Q: The target is a bacterial DUF4258 domain-containing protein, with this sequence: MRKYVLSSHAKTVITERSIKTEWLEQVFAKPDKLDADPDDPDLKHAFGRIAEHGNRVLRVVYNDSVRPIMIVTVYFDRGMRNKP

The starting minibinder is: SAFRELIRLPKEAVDNPENSNLAILRFALRLARKLEGSHPKIYDYLRTSLAKAEKSEDEGERFYLIYKALRVVVRKMDEEEAAQQ

Backbone model:
């Protein structure tokens, strides 16, 4: 898995939303979907379903132009949410 | 120039991992005021992006939208400066 740091904002969101480190690392390392940002070529969007959290989709937004990679923010993506 | 110094400071603030939602928003609003008269197309982009961020109820999504908008604005300003040479 590539080395990363969390932005101050990402640390706050992870704590406030009770996002587990293993969910973040699962999606960052092996996303179900990986998109380049439409407006900023240095940003990437990694998406992954979290089975133990209602199969909700976690989105990890990261800046791939710096090393270590900076995770800008993390949140559950409303647009990828599907009903069975 | 003074304008170049102002743009560099915003870029550093956006890329600083210690930035908060309130700090990044305050900076974005200050930048928008400076762009309104001088760079109307870039101003329009930033204003539209901030309006979209304001409508978001998710804190993470809001931060992403503002963060991205500022990075794009800085790039657009750099591109305009380079094109004048």
């Amino acid at each position: 898995m590539r080395k990363y740091v969390l932005s101050s904002h990402a640390k706050t969101v992870i704590t406030e939303r009770s996002i587990k480190t293993e969910w973040l690392e699962q999606v960052f390392a092996k996303p179900d979907k990986l998109d380049a940002d439409p407006d900023d070529p240095d940003l990437k969007h990694a998406f992954g379903r979290i089975a133990e959290h209602g199969n909700r989709v976690l989105r990890v937004v990261y800046n791939d132009s710096v090393r270590p990679i900076m995770i800008v923010t993390v949140y559950f993506d409303r647009g990828m949410r599907n009903k069975p | 120039s003074a304008f170049r110094e102002l743009i560099r400071l915003p870029k550093e603030a956006v890329d600083n991992p210690e930035n908060s939602n309130l700090a990044i928003l305050r900076f974005a609003l200050r930048l928008a005021r400076k762009l309104e008269g001088s760079h109307p197309k870039i101003y329009d982009y930033l204003r539209t992006s901030l309006a979209k961020a304001e409508k978001s109820e998710d804190e993470g999504e809001r931060f992403y939208l503002i963060y991205k908008a500022l990075r794009v604005v800085v790039r657009k300003m750099d591109e305009e400066e380079a094109a004048q040479q």

All structures and outcomes here are model predictions, untested by experiment.

What does D15N, in the binder's first helix, do in round one?

A: Predicted binding is about the same, so the starting design remains the baseline. D15 has no steady contact, whereas the asparagine hydrogen-bonds to target N63 and rests against target V66. Binder P17 and N21 also gain packing, without a net benefit.

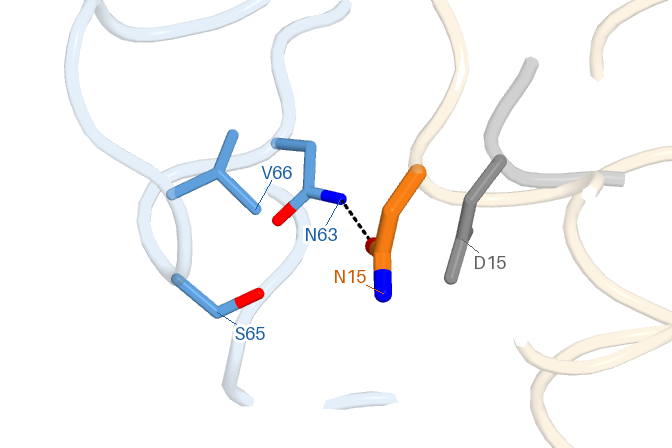
D15N beside target N63, S65 and V66, with the old side chain gray, the new one orange and target residues blue. Each close-up shows one of several predicted models, with close polar atoms joined by dashes; some don't hold up in repeat predictions, and the text doesn't count them.

Q: Next comes E61F/K68E, both in helix 4. What happens?

A: It scores far below the baseline and is dropped. E61 lies against target Y75, while K68 forms salt bridges with target D37 and D39. The mutant has no reliable binding pose. Putting an acid among those aspartates is a plausible cause, though the mutations are not separated.

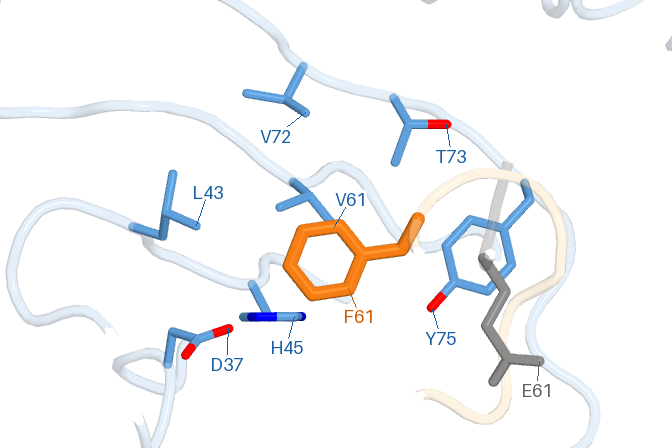
E61F with target D37, L43, H45, V61, V72, T73 and Y75.

Q: And E18F, in the loop after helix 1?

A: The prediction hardly moves, and E18 stays. The glutamate has no consistent partner, and the phenylalanine only grazes target S8 and H9, probably burying too little of its ring to help.

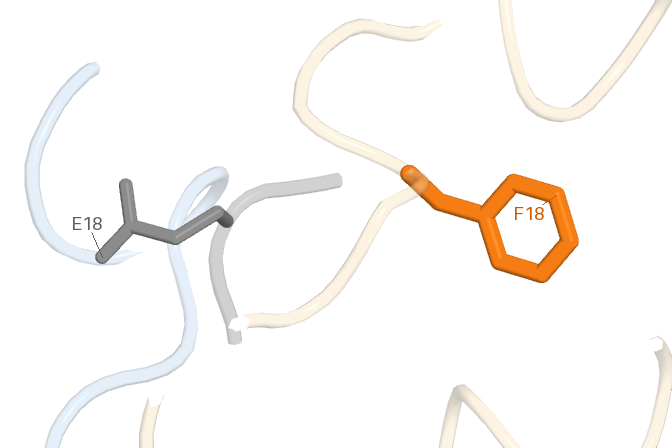
E18F, with the old binder laid onto the new pose and no target residue close enough to draw.

Q: How does G60H, early in helix 4, fare?

A: Predicted binding is much weaker, so G60 stays. The glycine's backbone hydrogen-bonds to target T73. Histidine instead meets target H9 and V13 and hydrogen-bonds to R17, while binder D58 and E61 lose their packing on target Y75. The added bulk may keep the helix from sitting close.

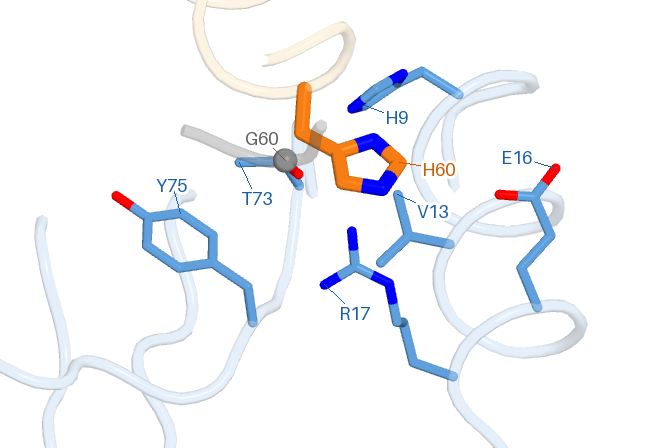
G60H among target H9, V13, E16, R17, T73 and Y75.

Q: What about G60N/E61Q?

A: This pair falls far below the baseline and is discarded. N60 trades the bond to target T73 for one to H9, and touches V13 and Y75. Q61 hydrogen-bonds to target Y75, where E61 simply packed, and binder D58 loses that ring. Crowding at position 60 would fit both this round and the previous one, but Q61 may contribute.

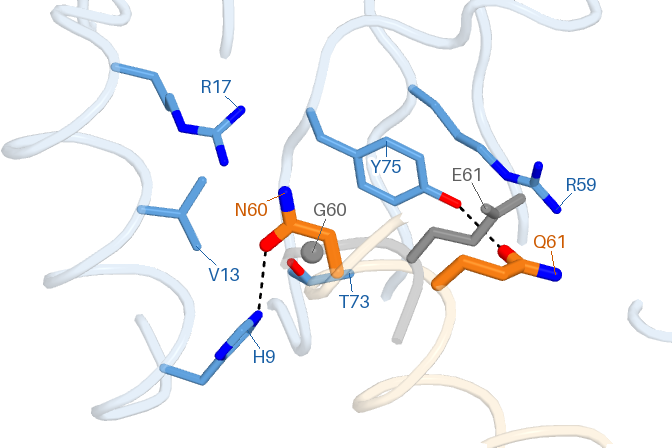
G60N/E61Q with target H9, V13, R17, R59, T73 and Y75.

Q: What does R75K do, further along helix 4?

A: It scores level with the baseline and is not adopted. The arginine hydrogen-bonds to the backbone of target D39, while lysine finds no lasting contact. That bond appears dispensable.

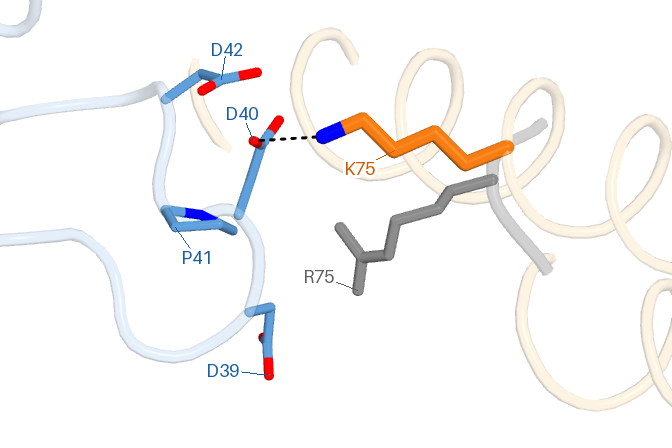
R75K near target D39, D40, P41 and D42.

Q: And N21D, in helix 2?

A: Predicted binding is stronger, making this the new baseline. N21 only brushes target H9, but the aspartate packs against it and forms a hydrogen bond, plausibly because a carboxylate is a better acceptor for histidine. Binder D15 also settles against target V66, and P17 against V5 and M70, although binder Y64 loses its bond to target H45.

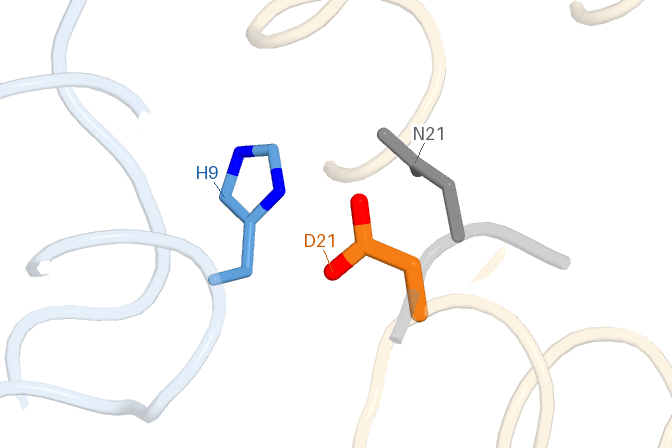
N21D beside target H9.

Q: What follows from F63S, in helix 4?

A: The design scores far below the new baseline, so F63 is kept. Its ring spans target H9 and V72, whereas serine reaches only H9. The packing just gained by binder D15 and P17 disappears too. A large hydrophobic side chain seems to hold this part of the interface together.

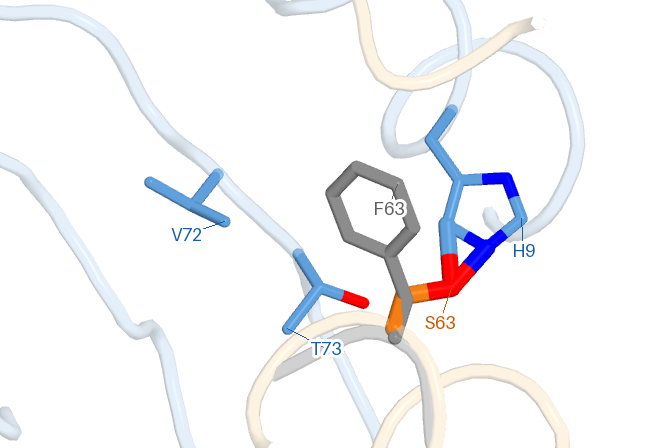
F63S with target H9, V72 and T73.

Q: How does Y67K/K68R, on the same helix, turn out?

A: Predicted binding is far weaker, and neither mutation is carried forward. Y67 covers target L43, M70 and V72 and hydrogen-bonds to N63, while K68 pairs with target D37 and D39. No dependable pose emerges afterwards. Lysine would be a poor cover for that hydrophobic patch, but this round cannot apportion the loss.

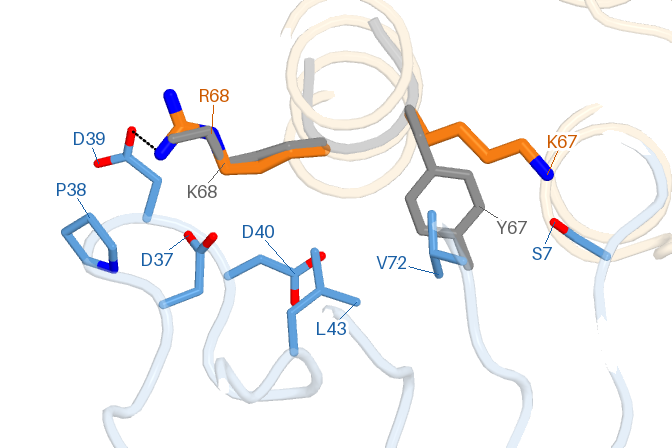
Y67K/K68R with target S7, D37, P38, D39, D40, L43 and V72.

Q: What does E61K do alone?

A: The result is essentially unchanged, and E61 remains. Lysine lies against target Y75 as glutamate does, suggesting that this contact depends more on the side chain's carbon stem than on its charge.

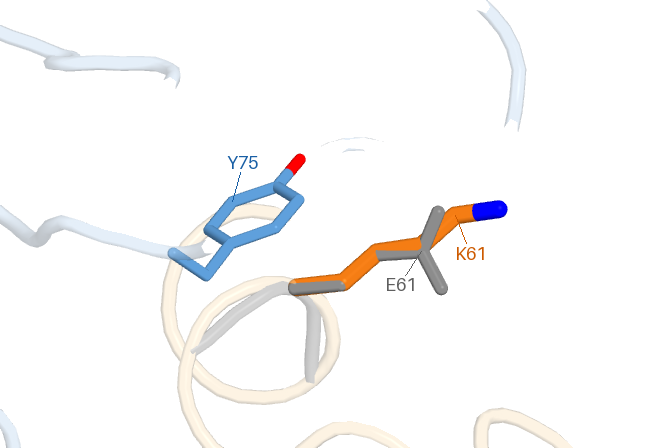
E61K beside target Y75.

Q: And Y64F, in helix 4?

A: It scores about even with the baseline, which keeps Y64. Removing the hydroxyl costs the hydrogen bond and packing with target D37, and binder D15 and P17 lose some packing. The ring still sits on target H45 and V61, which may be the more useful part of its job.

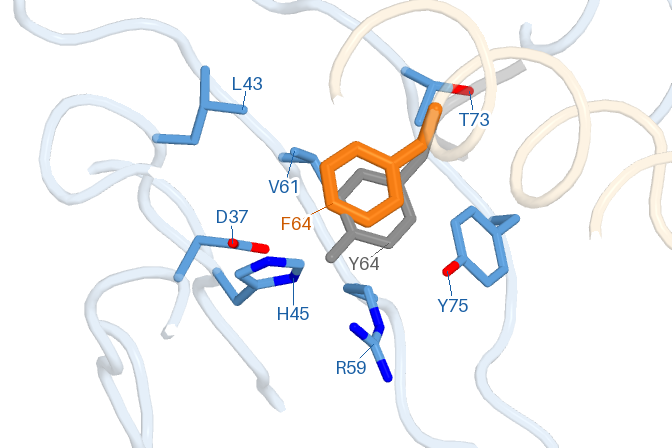
Y64F among target D37, L43, H45, R59, V61, T73 and Y75.

Q: What comes of E61H?

A: Predicted binding is again similar, so the baseline stands. Histidine keeps the packing on target Y75 and adds a hydrogen bond to it, while binder D15 slips off target V66. Opposite charges and a ring all prove acceptable at position 61.

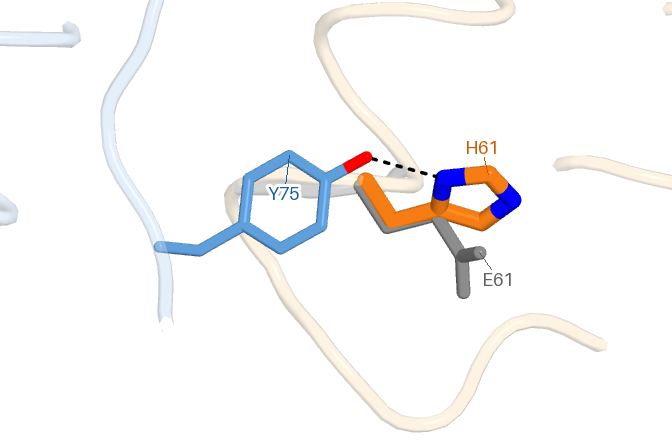
E61H beside target Y75.

Q: How about D58N, in the loop before helix 4?

A: There is no clear change, and D58 stays. Both residues rest against target Y75, so the negative charge appears unnecessary in this baseline. Binder D15 again loses target V66 at no evident cost.

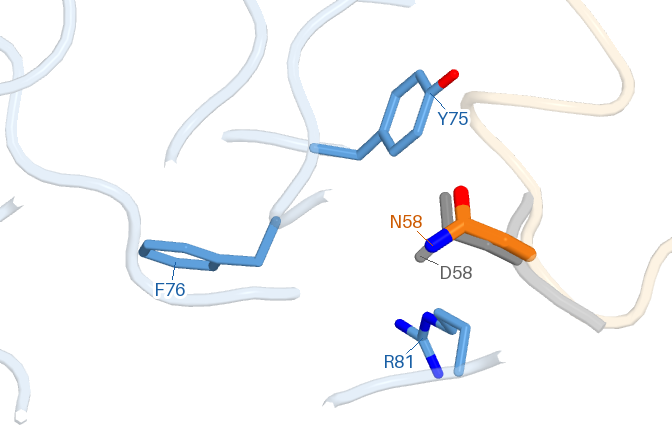
D58N near target Y75, F76 and R81.

Q: What does N16F do, in the loop after helix 1?

A: It scores below the baseline and is set aside. N16 skims target M70, and phenylalanine merely skims S8. Neighbouring binder P17 loses its backbone hydrogen bond with target S8 and its packing on V5, and D15 leaves target V66. The substitution may disturb how the loop lies.

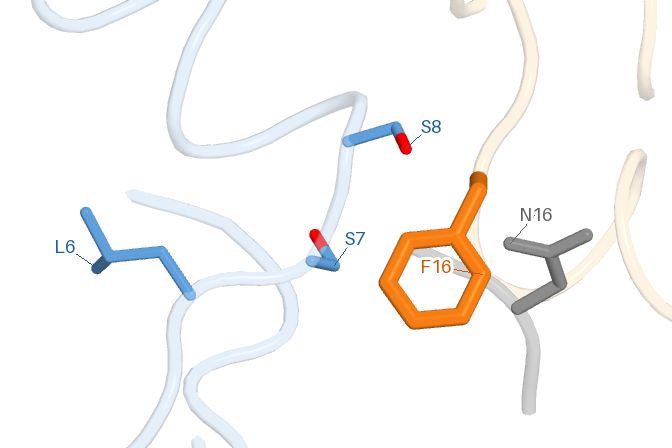
N16F near target L6, S7 and S8, with the old binder laid onto the new pose.

Q: And N19A/E59P, in that loop and at the start of helix 4?

A: Predicted binding is stronger, and both mutations join the baseline. Position 19 makes only glancing contact with target S8 either way. E59 touches target V13 and forms a salt bridge with R17, but sits near the like-charged E16; proline just packs against R17. Binder E57 also loses a salt bridge to target R78. Relieved repulsion or a stiffer helix start could outweigh those losses, though neither mutation can be credited alone.

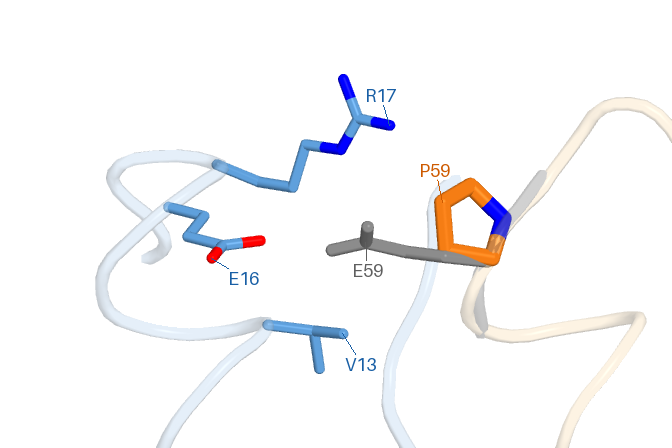
E59P with target V13, E16 and R17.

Q: What happens with N16I/E61D?

A: The pair scores far below the baseline and is dropped. Isoleucine, like N16, scarcely reaches target M70. D61 keeps the packing on target Y75 and adds a hydrogen bond. Elsewhere, binder D15, P59 and R71 lose packing on target V66, R17 and L43, respectively. The mutated residues' own contacts do not explain so large a drop.

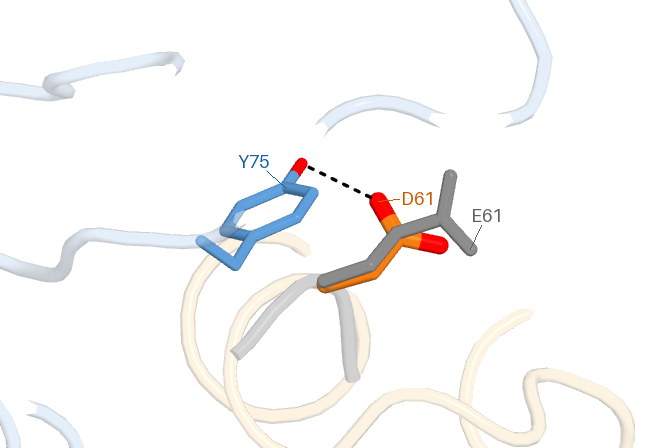
E61D beside target Y75.

Q: How does K68R do by itself?

A: It scores above the baseline and is carried forward. Arginine retains lysine's salt bridges to target D37 and D39 and its packing on D39 and L43. Binder Y45 now meets target D39, while R71 leaves target L43. The broader guanidinium group may engage the aspartates better. This also points to Y67K as the likely problem in the earlier pair, although the baseline has since changed.

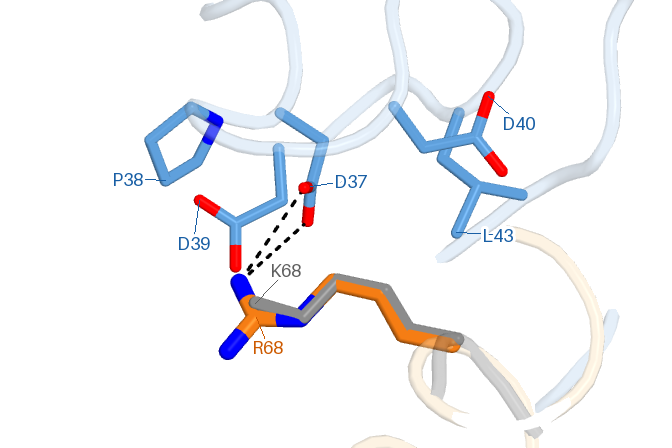
K68R with target D37, P38, D39, D40 and L43.

Q: And E61L/F63A?

A: Predicted binding is much weaker, so both are rejected. Leucine preserves the contact with target Y75, but alanine, unlike F63, touches target H9 without reaching V72. Binder P59 loses target R17, while G60 regains its backbone bond to target T73. The resemblance to F63S suggests the missing ring is responsible, though L61 is not tested alone.

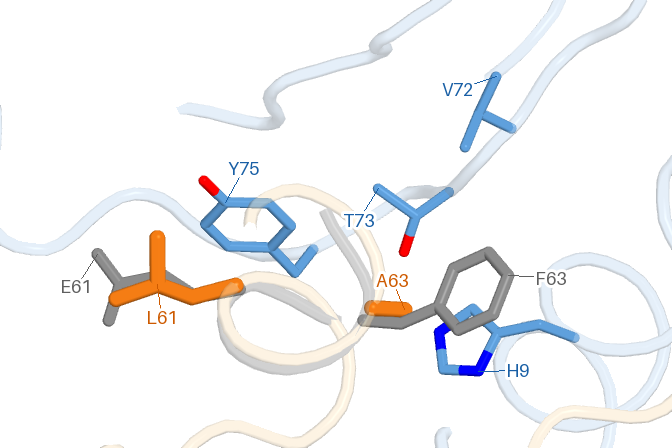
E61L/F63A with target H9, V72, T73 and Y75.

Q: Which design comes out best overall?

A: The one carrying N19A/N21D/E59P/K68R, which scores far above the start and has a confidently predicted interface. Its sequence is: SAFRELIRLPKEAVDNPEASDLAILRFALRLARKLEGSHPKIYDYLRTSLAKAEKSEDPGERFYLIYRALRVVVRKMDEEEAAQQ

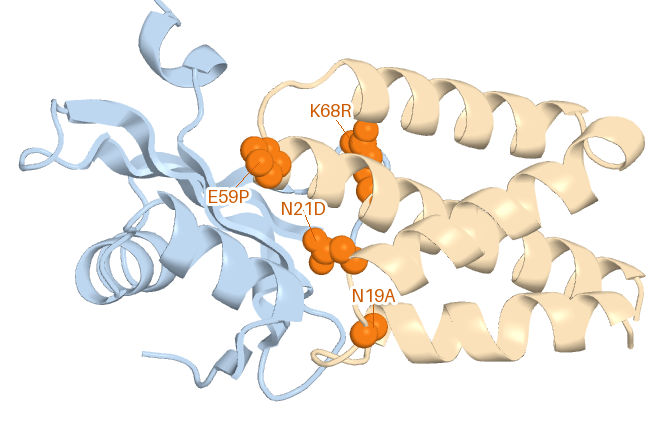
The whole final complex, with the target pale blue, the binder pale orange and side chains that differ from the start as orange spheres.

Q: What does this target want from a binder?

A: The predictions favor an interface built on helix 4, with aromatic rings at its centre: F63 on target H9 and V72, Y67 on target L43, M70 and V72, and tyrosine or phenylalanine at 64 on target H45 and V61. Positive side chains suit the target's acidic loop, with arginine preferred at 68 for D37 and D39, and binder R71 pairing with target D40 and D42.

Around that core, they favor aspartate at binder position 21 for target H9, glycine at 60, and A19 together with P59. The loop holding N16 and P17 is best left intact against target V5, S8 and M70. Binder positions 15, 18, 58, 61 and 75 tolerate the single substitutions tried, and extra hydrogen bonds there bring no clear gain.

The changes to avoid are shrinking F63 and adding bulk at 60 or a bulky hydrophobe at 16. Evidence from paired mutations also argues against lysine at 67 and an acid at 68.